# Shaping a minibinder against the IprA protein

A glutamate on one strand of the target is the landmark of this site. A loop of the binder curls around it, making hydrogen bonds through the backbone, while an arginine meets its charge. The target is the IprA winged helix-turn-helix domain-containing protein from Enterobacterales, and the binder has 63 residues. All structures and binding outcomes here are computational predictions, not measured results.

Target sequence: MQAIEKSVISADCTDRKDKPNSHIQNLINCFLPYANTFETNNKQIFNYGNQDENTIIILLEGSISLYRKHDNMILNSESAPFIFGMGQQSTSPEYLFLRTQEPCLVATLSLTEAHRLIDDNELWESLAKLLIYTIARVYAHCAKISQLSAYEIIRFQLLELMNESPEIRSKTTAANYIISRTFLSRSGTMRILAELRAGNYISIEKGILHNVNHLPLKY

Starting binder: DWYTLLKVHKNRILFKDENGWVRVIKRKYFSKEDIEKLQKKPKRVRLRRTKDGRYVIIEVEDN

Computed backbone of the complex, before any changes:
Amino acid sequence: MQAIEKSVISADCTDRKDKPNSHIQNLINCFLPYANTFETNNKQIFNYGNQDENTIIILLEGSISLYRKHDNMILNSESAPFIFGMGQQSTSPEYLFLRTQEPCLVATLSLTEAHRLIDDNELWESLAKLLIYTIARVYAHCAKISQLSAYEIIRFQLLELMNESPEIRSKTTAANYIISRTFLSRSGTMRILAELRAGNYISIEKGILHNVNHLPLKY
Amino acid sequence: DWYTLLKVHKNRILFKDENGWVRVIKRKYFSKEDIEKLQKKPKRVRLRRTKDGRYVIIEVEDN
Repeated sequence: MQAIEKSVISADCTDRKDKPNSHIQNLINCFLPYANTFETNNKQIFNYGNQDENTIIILLEGSISLYRKHDNMILNSESAPFIFGMGQQSTSPEYLFLRTQEPCLVATLSLTEAHRLIDDNELWESLAKLLIYTIARVYAHCAKISQLSAYEIIRFQLLELMNESPEIRSKTTAANYIISRTFLSRSGTMRILAELRAGNYISIEKGILHNVNHLPLKY
Repeated sequence: DWYTLLKVHKNRILFKDENGWVRVIKRKYFSKEDIEKLQKKPKRVRLRRTKDGRYVIIEVEDN
């Protein structure tokens, strides 16, 4: 195993530890009286940008992923509580969409109304905290998939999978989770996962990741 | 703890807790009797969580 360690932003960008839960709740409380809540199906699609009136998606329970439209790569995944769509712009071409990863409870609100409510209630700091968190998550993902070896990418993705909701962890195979978020091939991914399982670094049964032991930084 | 009832959905119930935080509890964690109480849309309910992770309504405040 090579002892080369590239500069990795993931150690500084932690999705659950740095999540600004109190600020997200402040935004939700501000928005919720003006939004209708509803339950979704799994794999339900929501637009992202490029509309006369863009909407935000308030995630109250469940998980949603942001997809790149060209190849359906998942760029970001978040579990409740969270708010998607605050970074939309009205004039940009649509490159993205949102899709639920499980049945969810959500609410929608126009971006214009969300901005008005933020301004009226002096919640711009809370929005900034949410956007900083979101940006850090996306940058860390992009940096890792573009700069790391296949093993290092798989290691990162296994750790991210363990931070997902129980619904996602129990219903998404480790291989499918990795392939949908990276450029890695299925065969290469399966080979590395098999090696990690044989070495007792991970516990996988019928493709489902149950546990991650002390994964080495290099393999 | 007291929870303000916000809305009852097909599979989920939306509350606001005493700290003002939005909370969601799945319908399956309540008894059928307690679901019937929630469907009458009380203003607030007092909930107790059992050790097995279910919820019991111990007090109801009506509108």

That glutamate is the target's Glu39, and the binder surrounds it with His9, Lys10, Asn11 and Arg12. Nearby, the binder's Val24 rests on the target's Leu60, Glu61 and Leu105. The binder's Gly20, Trp21 and Val22 lie along a helical stretch of the target, from Asn21 to Leu32. We compare each mutant with the incumbent, the best design so far.

## The binder's strands and the loop around Glu39

We begin on the binder's third strand with Val22→Ile, and the calculation sees essentially no change. Both side chains touch the target's Ile28 and Leu32, and the backbone hydrogen bond to its Gln25 persists. The extra carbon finds no new partner, and the starting design remains the incumbent.

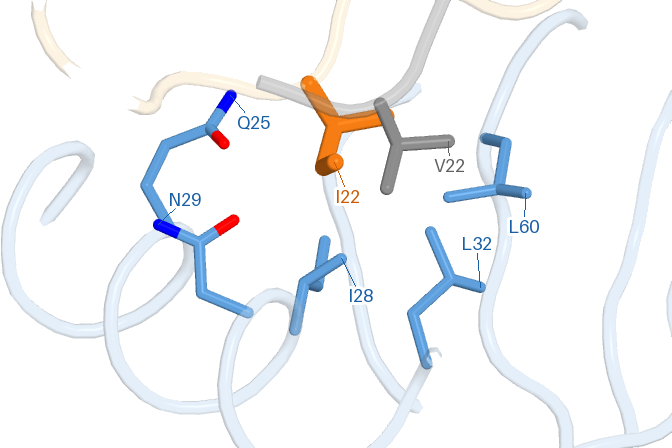
Val22→Ile is shown with the old side chain in gray, the new one in orange, and the target's Gln25, Ile28, Asn29, Leu32 and Leu60 in blue. Each close-up shows one of several predicted models, with close polar atoms joined by dashes; only those that persist from model to model count as bonds in the text.

Ile13→Val, on the second strand, gives a predicted loss. Neither residue keeps in touch with the target, so the contacts do not explain it. Perhaps the larger side chain helps support the binder's own fold.

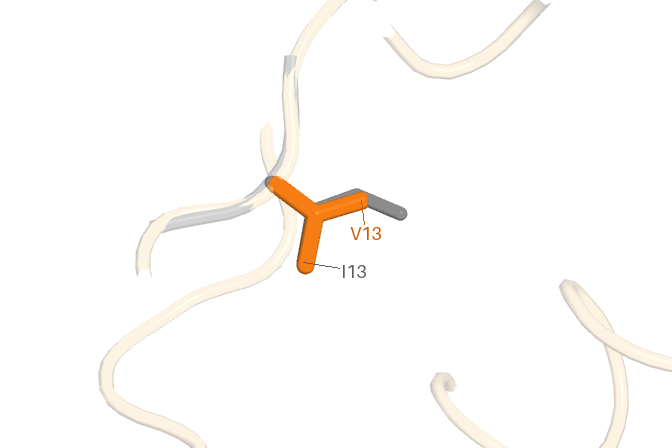
Ile13→Val is shown with no target residue near enough to draw.

In the loop, His9→Lys is strongly disfavored by the calculation. The histidine hydrogen-bonds to the target's Thr37 and lies against Thr37, Glu39 and Leu105. With lysine, the model cannot place the binder reliably. A flexible, charged chain may cover this patch less well than a flat ring.

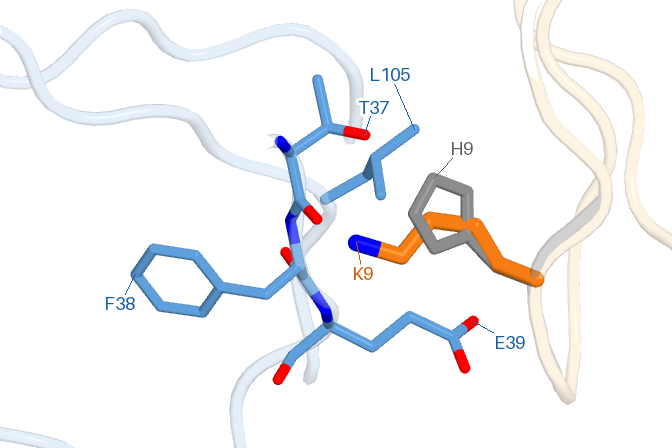
His9→Lys is laid onto the incumbent's pose beside the target's Thr37, Phe38, Glu39 and Leu105.

The double mutant Ile13→Val/Ile58→Leu brings a large predicted loss. Neither isoleucine has a lasting target contact, yet the mutant's position on the target becomes uncertain. Since Ile13→Val alone costs less, the fifth-strand mutation at 58 probably adds to the damage, possibly through the binder's internal packing.

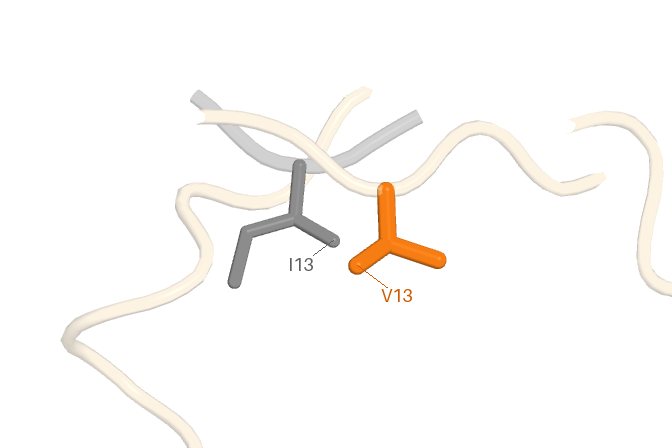
The Ile13→Val mutation of this pair appears with no target residue in drawing range.

Val22→Ile/Arg49→Glu is favored by the calculation and becomes the incumbent, so both mutations carry forward. Ile22 keeps valine's contacts with the target's Gln25, Ile28 and Leu32, while position 49, on the fourth strand, has no steady contact before or after. Because Val22→Ile alone is neutral, the charge reversal seems to matter, by itself or together with the isoleucine. The contacts do not tell us why.

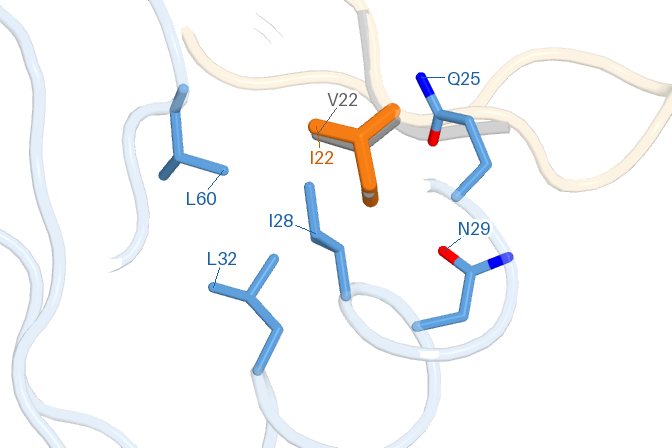
Val22→Ile faces the target's Gln25, Ile28, Asn29, Leu32 and Leu60.

## The target's glutamates and the leucines beside them

For Arg12→Val/Gly20→Asn, the predicted loss is large. Arg12, on the binder's second strand, forms salt bridges with the target's Glu39 and Glu61, lies along Glu61, Cys104 and Leu105, and hydrogen-bonds to the backbone of Pro103. The binder's Gly20 makes a backbone hydrogen bond to the target's Asn29. The mutant has no dependable placement. Valine lacks arginine's charge and reach, and asparagine could crowd the helix, but this pair cannot separate the effects.

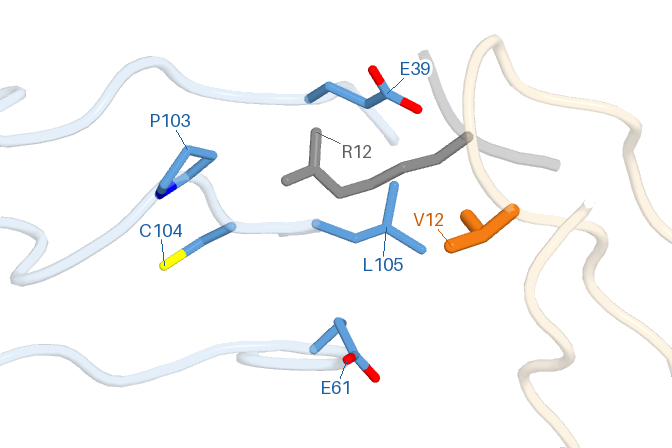
Arg12→Val is shown among the target's Glu39, Glu61, Pro103, Cys104 and Leu105.

Further along the second strand, Leu14→Val is disfavored by the calculation. Leucine grazes the target's Leu32, Leu60 and Leu105, whereas the shorter valine brushes only Leu105. A salt bridge appears between the binder's Lys26 and the target's Glu61, without rescuing the mutant. Even light coverage of this hydrophobic patch seems useful.

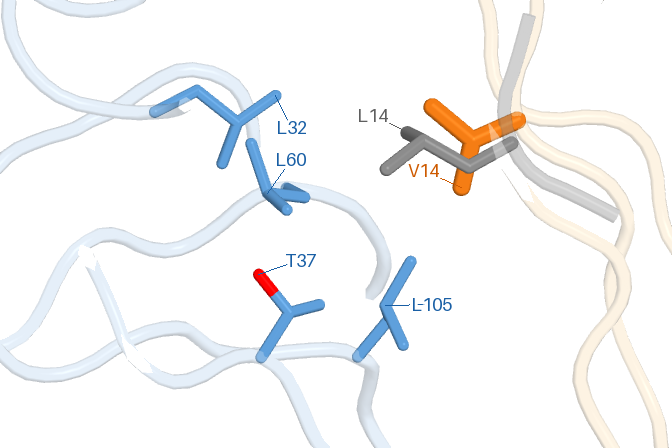
Leu14→Val sits opposite the target's Leu32, Thr37, Leu60 and Leu105.

Arg12→Ile produces a large predicted loss. The model no longer settles on a bound arrangement, and this time the mutation at 12 acts alone. Isoleucine offers hydrocarbon surface but cannot pair with the target's Glu39 and Glu61 or donate a side-chain hydrogen bond to Pro103, which is the likely trouble.

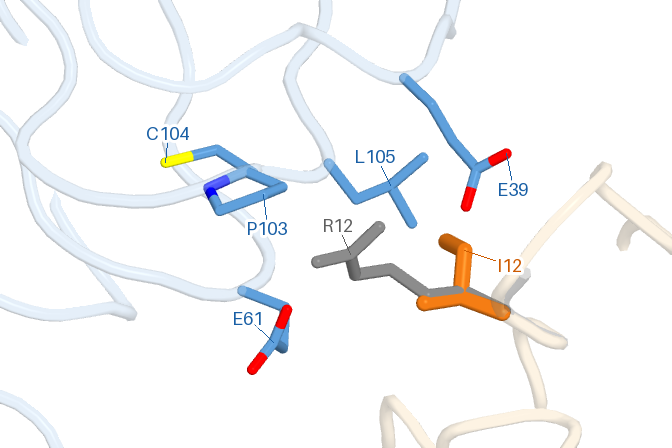
Arg12→Ile is overlaid on the incumbent's pose near the target's Glu39, Glu61 and Pro103.

The calculation strongly disfavors Lys10→Asn/Arg12→Glu. The binder's Lys10 holds the target's Glu39 through a backbone hydrogen bond, which asparagine could in principle keep. Glutamate at 12, however, would put a negative charge beside the target's Glu39 and Glu61. Repulsion is a plausible cause, though we have neither a trustworthy complex to inspect nor a test of either mutation alone.

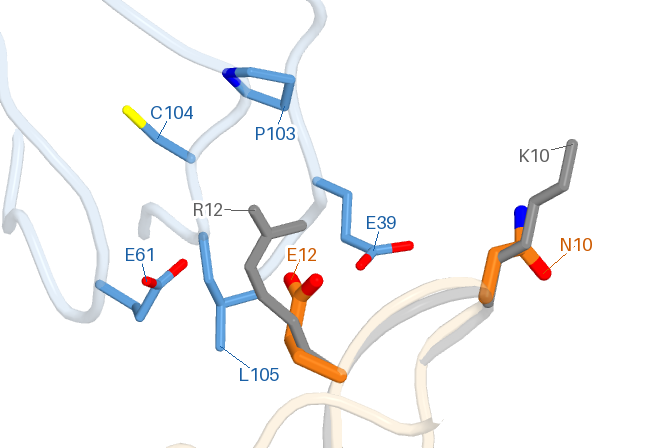
Lys10→Asn/Arg12→Glu is laid onto the incumbent's pose by the target's Glu39, Glu61, Pro103, Cys104 and Leu105.

With Lys10→Glu/Leu14→Phe, we get another large predicted loss, and the binding geometry is unresolved. One mutation brings an acid into the loop that grips the target's Glu39. The other puts a bulky ring where leucine skims the target's leucine patch. Either could interfere.

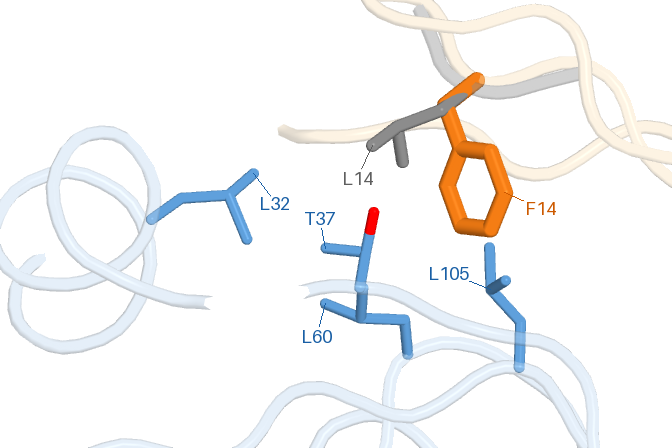
Leu14→Phe from this pair is overlaid on the incumbent's pose with the target's Leu32, Thr37, Leu60 and Leu105.

Lys16→Ser/Lys26→Arg is heavily disfavored by the calculation. On the second strand, serine gives up lysine's faint contact with the target's Asn29. On the third, arginine turns a glancing contact with the target's Glu61 into a salt bridge. Shortening residue 16 may be the cost, but we cannot apportion blame, and these modest contact changes hardly account for so large a drop.

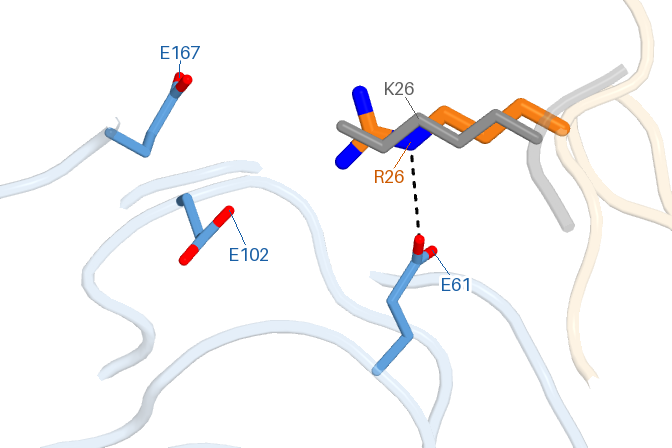
Lys26→Arg is shown near the target's Glu61, Glu102 and Glu167.

Now take Leu14→Phe by itself: the predicted loss is large. Leucine's light contacts with the target's Leu32, Leu60 and Leu105 give way to a complex the model cannot define. The ring is therefore enough to do harm without Lys10→Glu, presumably because it is too broad or rigid for the space.

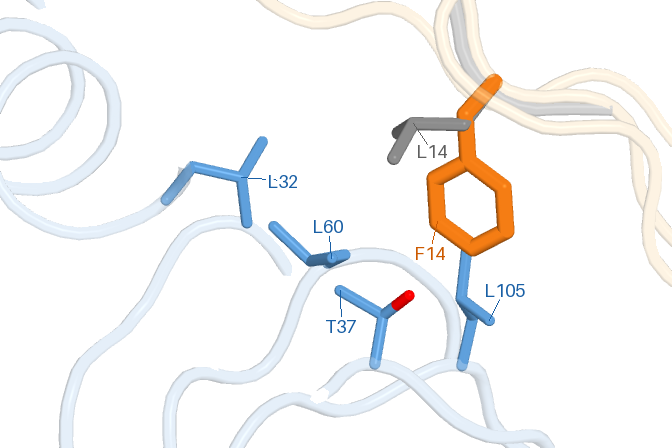
The single mutation Leu14→Phe is laid onto the incumbent's pose beside the target's Leu32, Thr37, Leu60 and Leu105.

Arg12→Leu is also strongly disfavored by the calculation, with no convincing placement on the target. Leucine branches further from the backbone than isoleucine, yet meets the same fate. That suggests the missing feature is arginine's long reach and charged tip, which engage the target's Glu39 and Glu61.

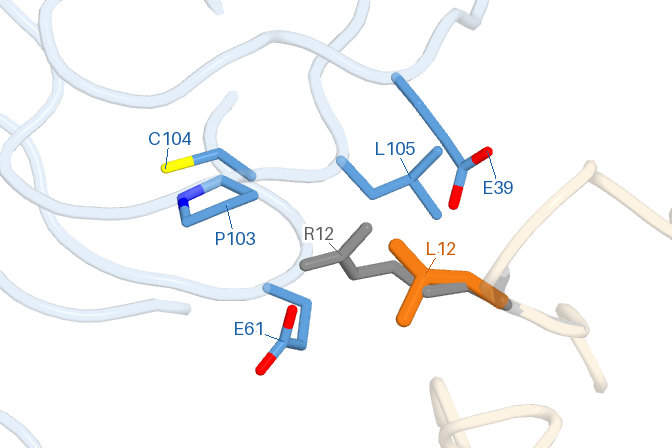
Arg12→Leu is superimposed on the incumbent's pose among the target's Glu39, Glu61, Pro103, Cys104 and Leu105.

## Along the binder's second strand

Lys16→Arg yields a predicted gain and joins the incumbent. Where lysine only brushes the target's Asn29, arginine makes a hydrogen bond to it, and the binder's Ile22 now rests against Asn29 too. Arginine keeps the positive charge while carrying its hydrogen-bond donors further out, which probably helps it reach the helix.

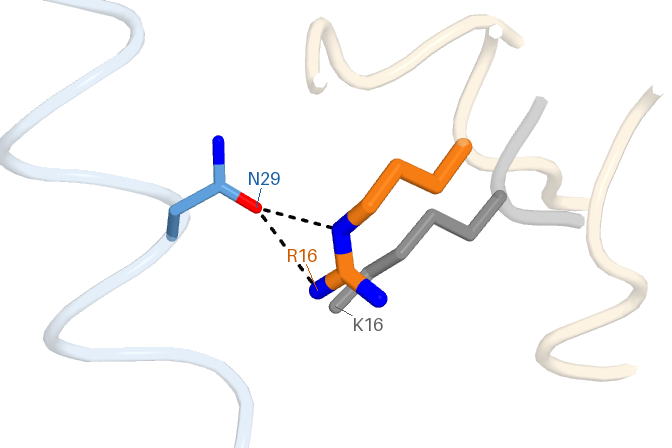
Lys16→Arg is shown next to the target's Asn29.

Leu14→Gly comes out as a large predicted loss. In the incumbent, leucine lightly touches the target's Leu32, Thr37, Leu60 and Leu105, and without it the binder has no reliable position. Glycine may both leave a gap and loosen the strand. With valine and phenylalanine also disfavored, this position appears to need leucine's size and shape.

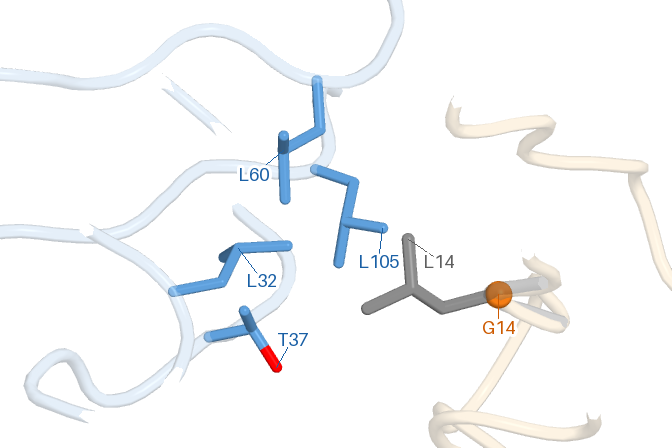
Leu14→Gly is laid onto the incumbent's pose opposite the target's Leu32, Thr37, Leu60 and Leu105.

Arg12→Tyr is sharply disfavored by the calculation. Here we do have a complex to read. Tyrosine lies against the target's Glu39, Glu61, Cys104 and Leu105 and even keeps the hydrogen bond to the Pro103 backbone, but the salt bridges and this position's backbone bond to Glu39 disappear. The binder's Asn11 gains a hydrogen bond to Glu39, while its His9 loses the one to the target's Thr37. Filling the space is apparently no substitute for matching the charge.

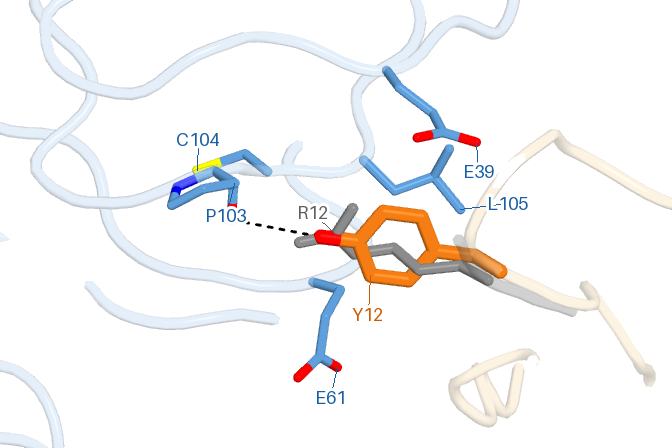
Arg12→Tyr is surrounded by the target's Glu39, Glu61, Pro103, Cys104 and Leu105.

## The target's Thr37 patch and helical face

Back in the loop, His9→Phe is favored by the calculation, giving us a new incumbent. Phenylalanine forfeits the hydrogen bond to the target's Thr37 but still covers Thr37, Glu39 and Leu105. Taken with the lysine result, this suggests that a flat packing surface matters more here than polarity. The binder also shifts on the target, so the benefit may not be wholly local.

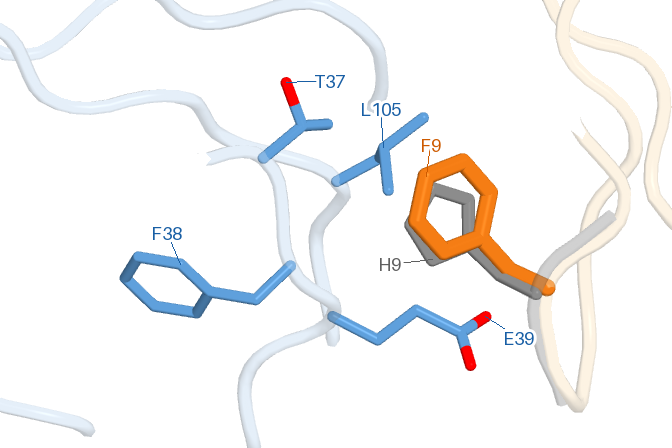
His9→Phe lies beside the target's Thr37, Phe38, Glu39 and Leu105.

On the third strand, Ile22→Ser results in a predicted loss. Serine keeps the backbone hydrogen bond to the target's Gln25 and adds a side-chain one, but abandons the packing against Ile28, Asn29 and Leu32. The binder's Gly20 loses its backbone bond to Asn29, and its Trp21 trades contact with the target's Asn21 for a hydrogen bond to the target's Asn26. The new polar bonds seem not to repay the hydrophobic cover that isoleucine or valine provides.

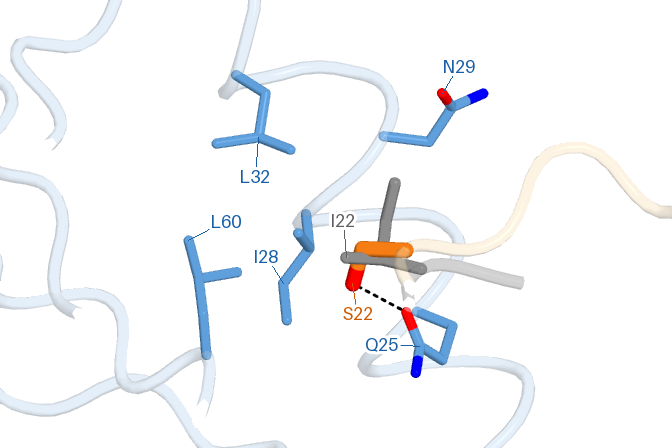
Ile22→Ser faces the target's Gln25, Ile28, Asn29, Leu32 and Leu60.

## The whole interface

The best design overall carries His9→Phe/Lys16→Arg/Val22→Ile/Arg49→Glu. It shows a large predicted gain over the start, and the model is confident about its interface.

Final binder: DWYTLLKVFKNRILFRDENGWIRVIKRKYFSKEDIEKLQKKPKRVRLRETKDGRYVIIEVEDN

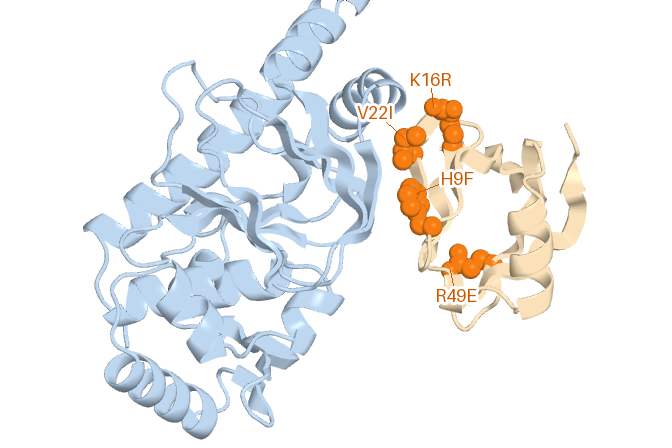
The final complex has the target in pale blue, the binder in pale orange, and side chains that differ from the start as orange spheres.

So what does this target want? The predictions favor arginine at binder position 12, bridging the target's Glu39 and Glu61, with backbone hydrogen bonds from binder residues 10 to 12 also holding Glu39. They favor a nonpolar ring at position 9 over the target's Thr37 and Leu105, and leucine at 14 beside the leucine patch. Along the helix, they prefer arginine at 16 to reach the target's Asn29 and a branched hydrophobic residue at 22 against its Ile28 and Leu32. The binder's Gly20, Trp21 and Val24 complete the modelled interface, though none is varied on its own.

The predictions argue against an uncharged or acidic residue at binder position 12, lysine at 9, a smaller or bulkier residue at 14, and a small polar one at 22. Away from the interface, they favor keeping Ile13 and taking Glu49 alongside Ile22. They also caution against chasing a new hydrogen bond or salt bridge at the expense of side chains that already fit the surface.